# Review of nanobody variants against a bacterial metallopeptidase family protein

The target is a bacterial metallopeptidase family protein: METIEFEKLAARAMRRLPRWFRERLDNVVVTVRPAPTRAQAARFGRGLLGLYEGVPLLDRGAFYSGAMPDKITLFKSNIEAGCADAGEVEAKVRHTLMHEIAHHFGMSDEELLEKGLY

The starting nanobody, numbered sequentially along its chain: EVQLLESGGGLVQPGGSLRLSCAASGFTIEISFMSWVRQAPGKGPEWVSGIIWYRGRTYYADSVKGRFTISRDNSKNTLYLQMNSLRAEDTAVYYCARATIEGGEKVMEYRGQGTLVTVSS

Folding the sequences together gives this model.
């Protein structure tokens, strides 16, 4: 799909996140890119769907000013791969966001599955 | 095609107010890091203010804190900058921009043509 339509689906997915996740986006920028960079693919895999980048909250002591937001990147082509329609793309965006937020803020993949948030 | 169209600039006396607008098309501002950047004559660009997604957390350069307010209307895909208590040093071309964060720095991905603000007695 066109990038603007993907961004609209991402915005809808973000508004529909459970409250725990929405609260963790207060200082986060979401960016859409076509694919991972070569460095990202080498480190995290070519099929990378999303990536959270920022200073963990525990590392934000007195030295960190809080002037800069964290970033989640959504990798459009990898997310769209294997999706039959826009509804599946939106669901995959939602799950990608939840996974990145949960992992960054200390919810394990096991906890995520147990809570049915996958 | 991404387009950003600034408006609302003009001539104003010191202590006056202006409201800038930026109409965006080709992308959604709702999930974007939107910023205002200004460039005074003979100087490099200066980041002024930014607003991020969801809860709309706002960020300001120290030079404008307490005087400027960034806001947006997602339904109109439009960004605003309310400028109060204007000073001569606020004279600049003001650009609306979509930004991102790379290596801990603000990077302007796209910007508009700009709107001129002149603060003069």
């Amino acid at each position: 799909m066109e990038t603007i339509e993907f961004e609209k689906l991402a915005a809808r997915a973000m508004r529909r996140l459970p409250r725990w996740f929405r609260e963790r986006l207060d200082n986060v920028v979401v960016t859409v890119r076509p694919a991972p960079t070569r460095a990202q693919a080498a480190r995290f895999g070519r099929g990378l769907l999303g990536l959270y980048e920022g200073v963990p909250l525990l590392d934000r002591g007195a030295f960190y000013s809080g002037a800069m937001p964290d970033k989640i990147t959504l990798f459009k082509s990898n997310i769209e791969a294997g999706c039959a329609d826009a509804g599946e793309v939106e669901a995959k965006v939602r799950h990608t966001l939840m996974h990145e937020i949960a992992h960054h803020f200390g919810m394990s993949d096991e906890e995520l599955l147990e809570k049915g948030l996958y | 095609e991404v387009q950003l169209l600034e408006s609302g600039g003009g001539l104003v006396q010191p202590g006056g107010s202006l409201r800038l607008s930026c109409a965006a098309s080709g992308f959604t501002i709702e999930i974007s890091f939107m910023s205002w950047v200004r460039q005074a004559p003979g100087k490099g660009p200066e980041w002024v203010s930014g607003i991020i997604w969801y809860r709309g957390r706002t960020y300001y350069a120290d030079s404008v804190k307490g005087r400027f307010t960034i806001s947006r209307d997602n339904s109109k895909n439009t960004l605003y900058l309310q400028m109060n208590s204007l000073r001569a040093e606020d004279t600049a071309v003001y650009y609306c921009a979509r930004a991102t964060i790379e290596g801990g720095e603000k990077v302007m991905e796209y910007r508009g043509q700009g709107t001129l603000v002149t603060v003069s007695s």

All structures and binding effects described here are computed predictions, and none is measured.

## E to I at position 105 and K to P at position 106

The first mutant alters CDR3 with E to I at position 105 and K to P at position 106. Binder E105 only grazes target M68, while K106 rests against it. Predicted affinity rises sharply, and this mutant becomes the template, the design on which further mutations are made.

P106 stays against target M68, and I105 has no stable partner. Binder W47 now meets M68 and W53 reaches target R15 and R22, although I52 and Y54 give up some contacts. Proline may stiffen the loop in a useful shape, but neither mutation can be credited separately.

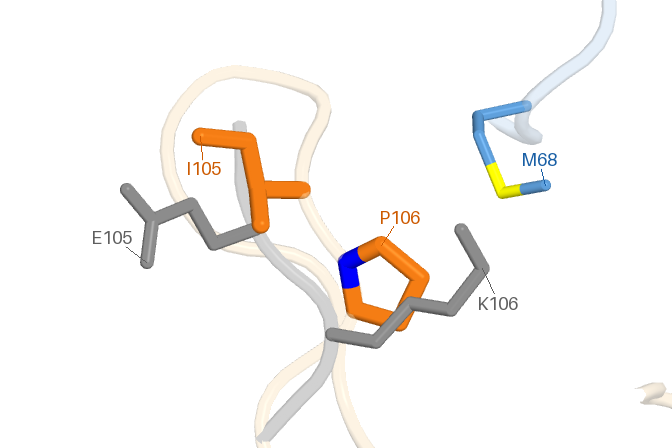
E to I at position 105 and K to P at position 106 beside target M68, with old side chains gray, new ones orange and target residues blue. Throughout, dashed lines are the polar contacts of just the one model drawn; the discussion ignores those that don't recur across predictions.

## R to Q at position 57

This CDR2 mutant carries R to Q at position 57, where arginine hydrogen-bonds to the backbone of target D26 and lies against N27. The modelled hold on the target is looser, so the template stays.

Glutamine makes only glancing contact with either residue, and binder W53 and Y54 lose their packing against target R22 and E23, respectively. The shorter, neutral side chain probably fails to maintain a useful polar link to D26.

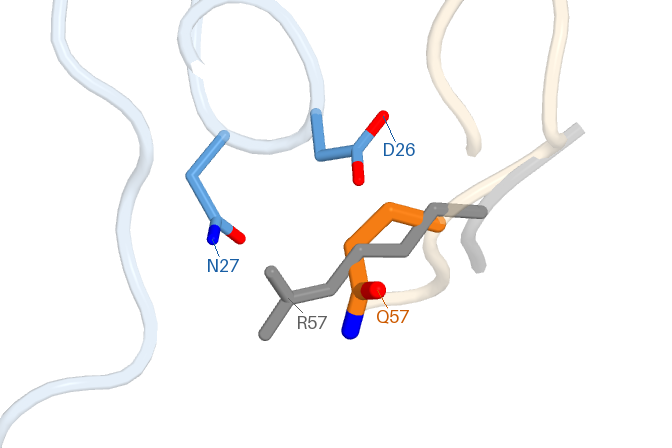
R to Q at position 57, with target D26 and N27.

## I to K at position 31 and I to W at position 52

Here I to K at position 31 accompanies I to W at position 52. In CDR1, I31 sits against target E7, A11 and M14, while I52 in CDR2 skims target L25 through V29 and P69. Following these mutations, the complex shows severely impaired predicted binding, and both are dropped.

The binder cannot be placed reliably, so there are no new contacts to read. A charge beside target A11 and M14 could be costly, as could a bulky ring crowding the strand at V29.

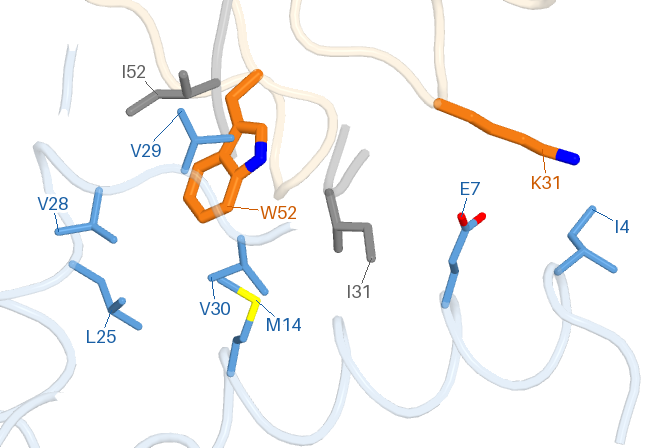
I to K at position 31 and I to W at position 52, with target I4, E7, M14, L25 and V28 through V30.

## R to S at position 55

The mutation R to S at position 55 replaces a CDR2 residue with no lasting target contact. With serine swapped in, the nanobody ends up a stronger predicted binder and becomes the template.

S55 lies against target D26 and hydrogen-bonds to its backbone. Binder T28, E30 and F33 gain contacts with target I4, A11 and M68, respectively, while binder W53 loses M14, R15 and R22. A small polar residue may help this version of the loop settle against D26, though the wider rearrangement could matter as much.

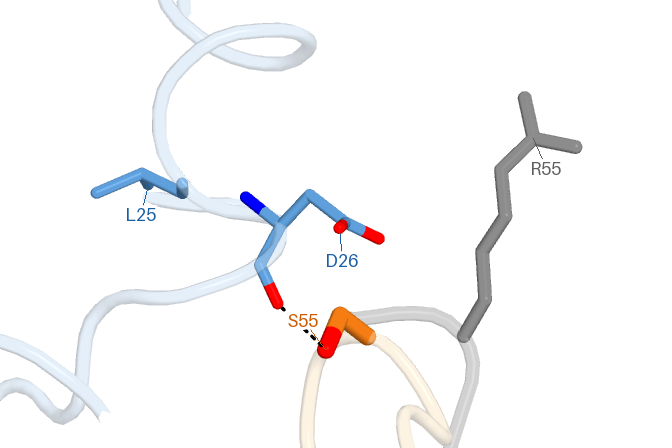
R to S at position 55, with target L25 and D26.

## G to W at position 104

In CDR3, G to W at position 104 adds a large ring where glycine only brushes target V55 and M68. The mutation is predicted to make little difference to binding and is not kept.

Tryptophan spreads over target G54, V55 and P56, and its backbone hydrogen-bonds to target Y64. These added contacts bring no evident benefit, perhaps because giving up glycine's backbone freedom offsets them.

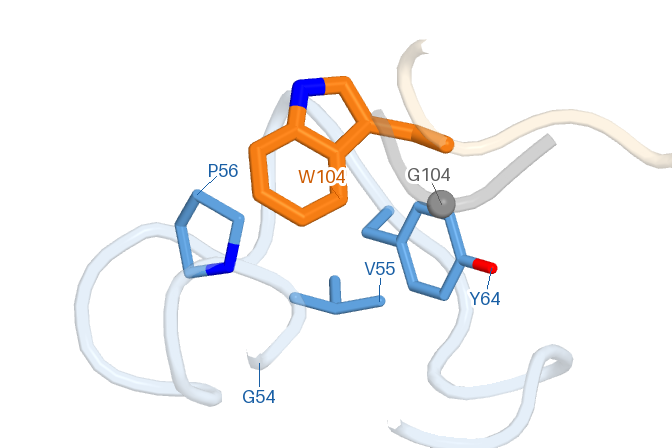
G to W at position 104, with target G54, V55, P56 and Y64.

## T to N at position 28 and I to T at position 52

This mutant pairs T to N at position 28 with I to T at position 52. Binder T28 hydrogen-bonds to the backbone of target I4 and K8, rests on E7 and bonds to it through its own backbone. Binder I52 covers target N27, V28, V29 and P69. The variant is expected to bind much worse, and the template stands.

N28 retains only the backbone bond to E7, and T52 only the contact with P69. Binder Y54 also shifts from target M14 and R15 toward R22. Thinning two patches at once plausibly explains the loss, but their shares are unknown.

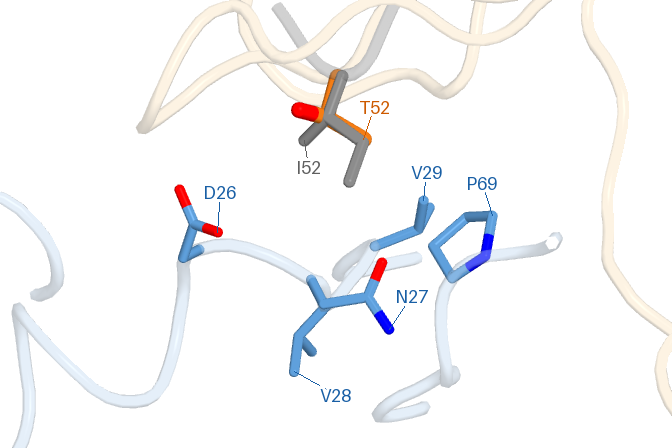
I to T at position 52, with target D26, N27, V28, V29 and P69.

## T to N at position 28 and Y to G at position 54

Now T to N at position 28 comes with Y to G at position 54. Binder T28 engages target I4, E7 and K8. Binder Y54 nestles against target M14, R15 and L25 and hydrogen-bonds to the M14 backbone. Computed affinity falls steeply, and neither mutation is retained.

N28 hardly reaches E7, and G54 has no stable contact. Binder W53 moves onto M14 and L25, but F33 loses target M68 and P69. The missing ring is a plausible cause, although this pair does not isolate it.

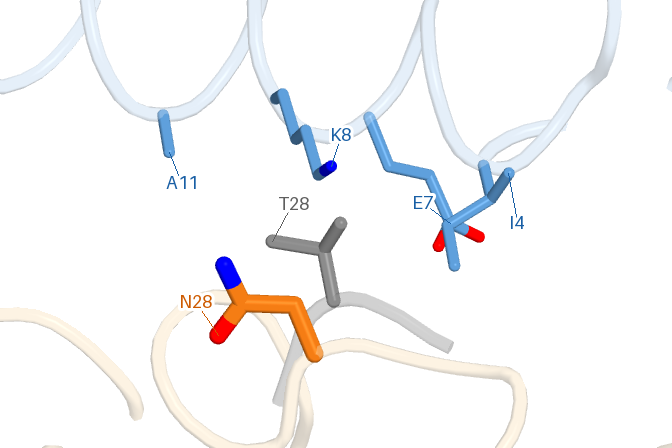
T to N at position 28, with target I4, E7, K8 and A11.

## I to T at position 52 and Y to G at position 54

Within CDR2, I to T at position 52 joins Y to G at position 54. The isoleucine contacts target N27 through V29 and P69, and the tyrosine target M14, R15 and L25. The predicted effect is a looser hold, leaving the template in place.

T52 keeps P69 and hydrogen-bonds to the backbone of target D26, while G54 makes no lasting contact. Binder W53 settles against M14 and L25 and bonds to the L25 backbone. These new interactions may partly make up for the lost tyrosine.

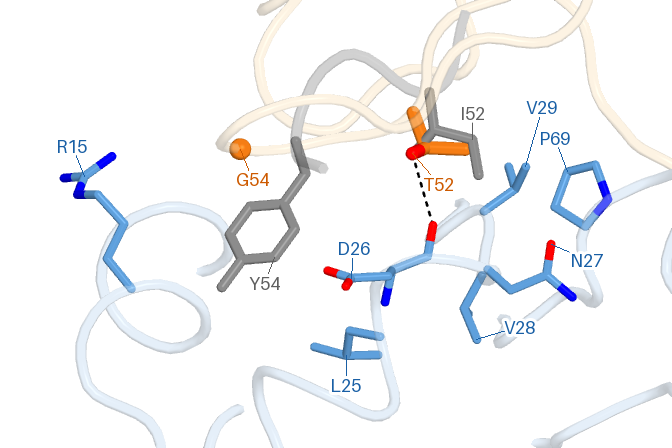
I to T at position 52 and Y to G at position 54, with target R15, L25 through V29 and P69.

## Y to G at position 54

On its own, Y to G at position 54 removes the ring that lies against target M14, R15 and L25. After this mutation, the modelled complex shows greatly impaired binding, and the template is unchanged.

Glycine finds no stable partner, and nothing is gained elsewhere. A side chain covering this largely nonpolar patch therefore appears important. The milder loss alongside T52 suggests that the effects of these CDR2 mutations do not simply add.

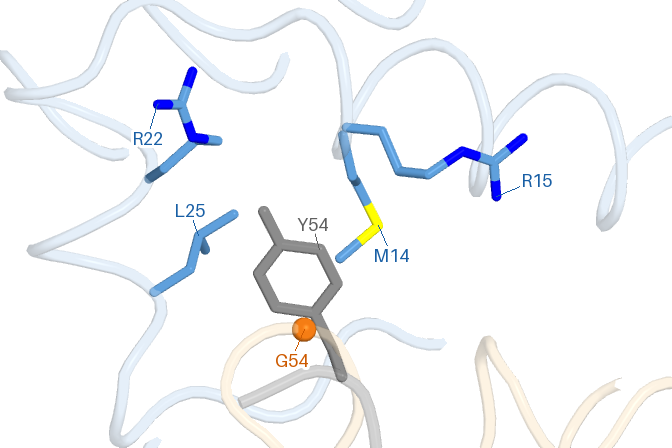
Y to G at position 54, with target M14, R15, R22 and L25.

## Y to F at position 54

The mutation Y to F at position 54 keeps the ring that meets target M14, R15 and L25 but removes the hydroxyl. Tyrosine here also hydrogen-bonds to the M14 backbone. Swapping in phenylalanine gives a stronger predicted binder, which becomes the template.

F54 preserves the packing without that bond. Binder T28 gains a hydrogen bond to target E7, and F33 loses target M68. The ring seems to be what counts: burying a hydroxyl means stripping away its water, a cost that a hydrogen bond does not always repay.

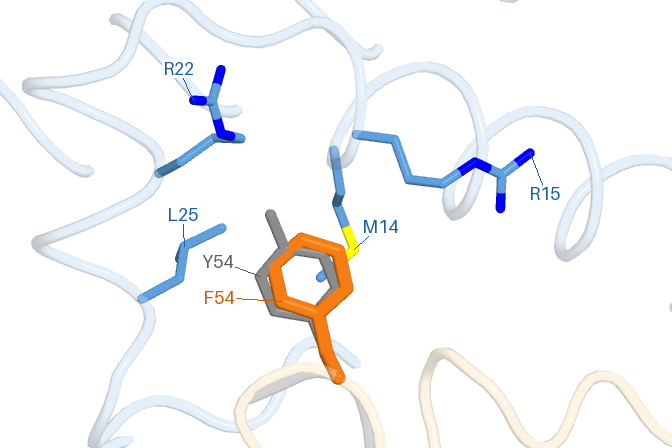
Y to F at position 54, with target M14, R15, R22 and L25.

## R to H at position 57

With R to H at position 57, the binder exchanges an arginine that lies along target D26 and N27 and forms a salt bridge with D26. The mutation leaves computed binding about the same and is not adopted.

Histidine still rests against D26 and hydrogen-bonds to it. Glutamine, on an earlier template, scarcely reaches that residue, so a firm polar contact with D26 may matter more than a full positive charge.

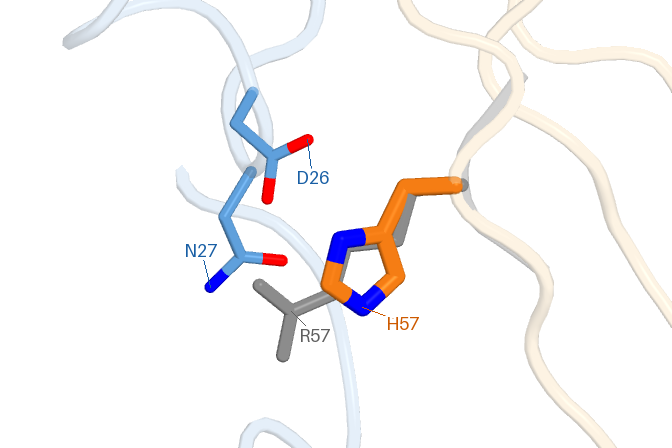
R to H at position 57, with target D26 and N27.

## S to R at position 55

The reversal S to R at position 55 replaces the serine that touches target D26 and bonds to its backbone. This variant is expected to bind about equally well, and serine stays.

Arginine now lies against target L25 and D26, close to the like charge of target R22, while binder I52 loses target V29. The new packing may balance these costs. Serine's advantage seems to depend on context, appearing beside binder Y54 but not beside F54.

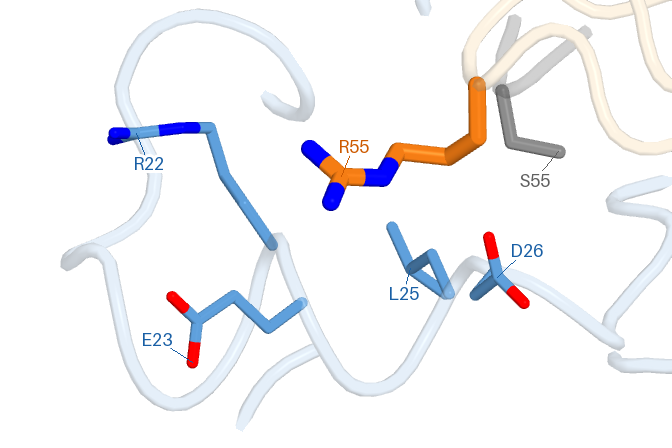
S to R at position 55, with target R22, E23, L25 and D26.

## T to Y at position 28

In CDR1, T to Y at position 28 enlarges a residue that hydrogen-bonds to target E7 and the I4 backbone and sits against E7 and K8. Predicted affinity goes down, so the template keeps threonine.

Tyrosine leans on I4 and K8 but loses the hydrogen bonds and the contact with E7. Binder I31 also parts from target M14. The ring is probably too large to let the loop sit close to this helix.

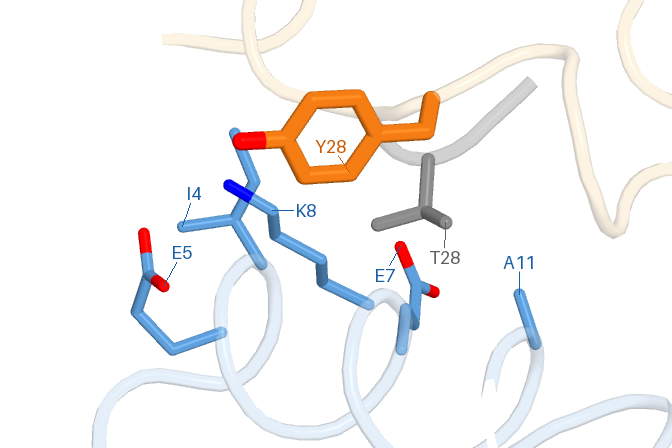
T to Y at position 28, with target I4, E5, E7, K8 and A11.

## F to M at position 27

Next door, F to M at position 27 alters a residue in only faint contact with target I4 and E7. The modelled hold is neither appreciably tighter nor looser, and phenylalanine remains.

Methionine just grazes I4, and binder T28 loses its backbone bond to E7. Position 27 appears peripheral, and that bond alone seems dispensable.

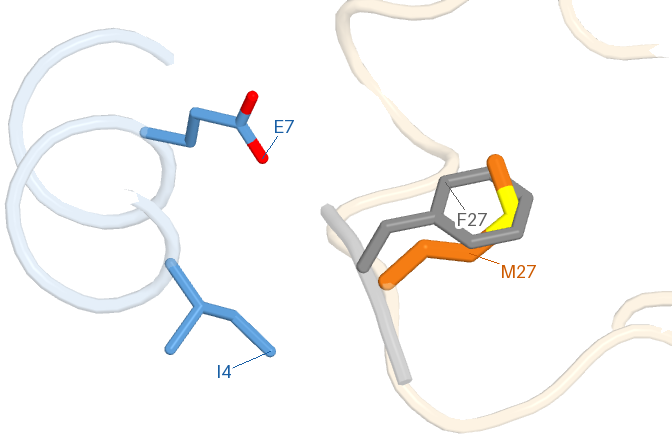
F to M at position 27, with target I4 and E7.

## T to N at position 28

This time T to N at position 28 is made alone, replacing the threonine that engages target I4, E7 and K8. The resulting complex shows essentially unchanged predicted binding, and the template stays.

Unlike tyrosine, asparagine remains against E7 and keeps its backbone bond to it, which suggests that a compact polar residue suffices. The earlier double mutants may owe their losses to the partner mutation or to the combination, although their template differs from this one.

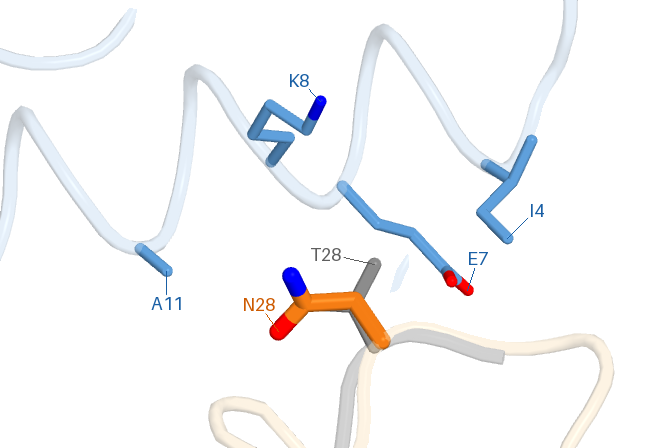
T to N at position 28, with target I4, E7, K8 and A11.

## R to H at position 98

At the base of CDR3, R to H at position 98 replaces an arginine that forms a salt bridge with target E7. The nanobody is predicted to bind much as before, and the mutation is not carried forward.

Histidine has no stable target contact. Binder T28 also loses its bond to target I4, and R57 its packing against target N27. The salt bridge may contribute little overall, as is common when water competes for both charges.

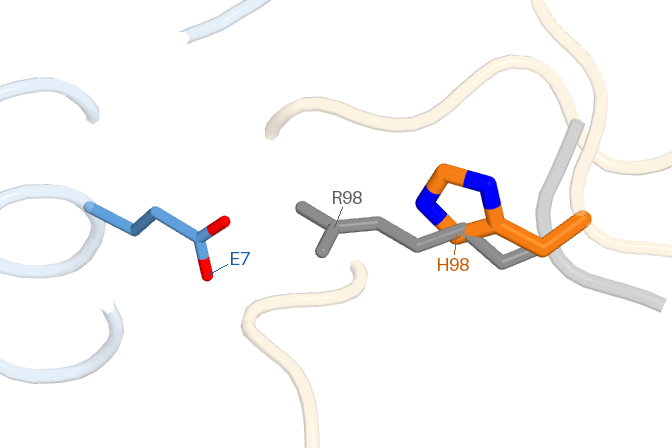
R to H at position 98, with target E7.

## F to Y at position 54 and E to K at position 102

This mutant combines F to Y at position 54 with E to K at position 102. Binder F54 covers target M14, R15 and L25, and E102 forms a salt bridge with target K71. The variant is expected to bind worse and is set aside.

Tyrosine keeps M14 and L25, loses R15 and hydrogen-bonds to the backbone of target L25 and V28. Binder K102 scarcely meets K71, as would be expected of like charges. Tyrosine already ranks below phenylalanine, so the cost of the charge reversal itself is uncertain.

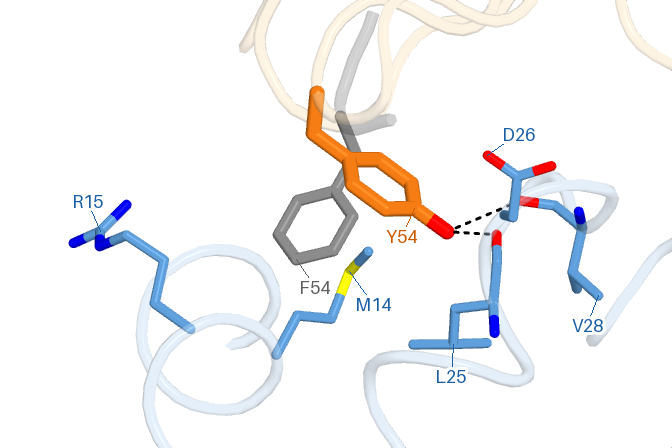
F to Y at position 54, with target M14, R15, L25, D26 and V28.

## The final design and what the target wants

The best design carries Y to F at position 54, R to S at position 55, E to I at position 105 and K to P at position 106. It is predicted to bind far better than the start, with a confidently modelled interface.

Its sequence: EVQLLESGGGLVQPGGSLRLSCAASGFTIEISFMSWVRQAPGKGPEWVSGIIWFSGRTYYADSVKGRFTISRDNSKNTLYLQMNSLRAEDTAVYYCARATIEGGIPVMEYRGQGTLVTVSS

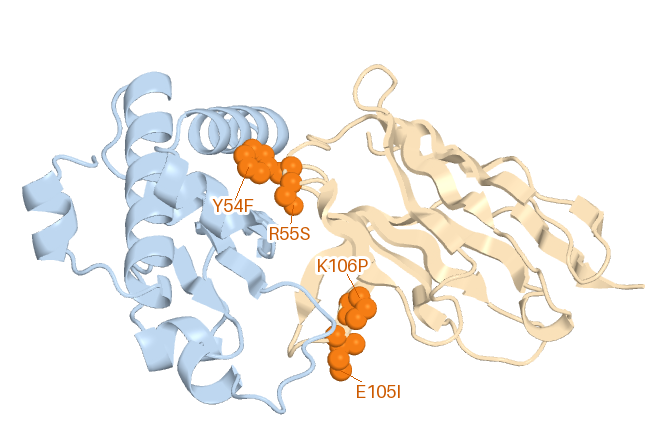
The whole final complex, with the target pale blue, the binder pale orange and side chains that differ from the start as orange spheres.

The predictions most clearly favor an aromatic ring at binder position 54, preferably phenylalanine, against target M14, R15 and L25. They also favor arginine or histidine at 57 to engage target D26, and compact threonine or asparagine at 28 beside target E7. Serine suits position 55, though arginine does about as well next to F54.

Binder I31 and I52 supply nonpolar packing on the target's helix and strand, but neither is varied alone. Binder F33, W47, Y59, I101 and P106 surround target M68 and P69, with I105 and P106 supported only as a pair. Among the salt bridges, binder R98 appears replaceable, E102 is unresolved, and E109, paired with target R33, is untested.

The predictions argue against glycine at 54, glutamine at 57 and tyrosine at 28. They also disfavor lysine at 31 together with tryptophan at 52, and asparagine at 28 together with threonine at 52.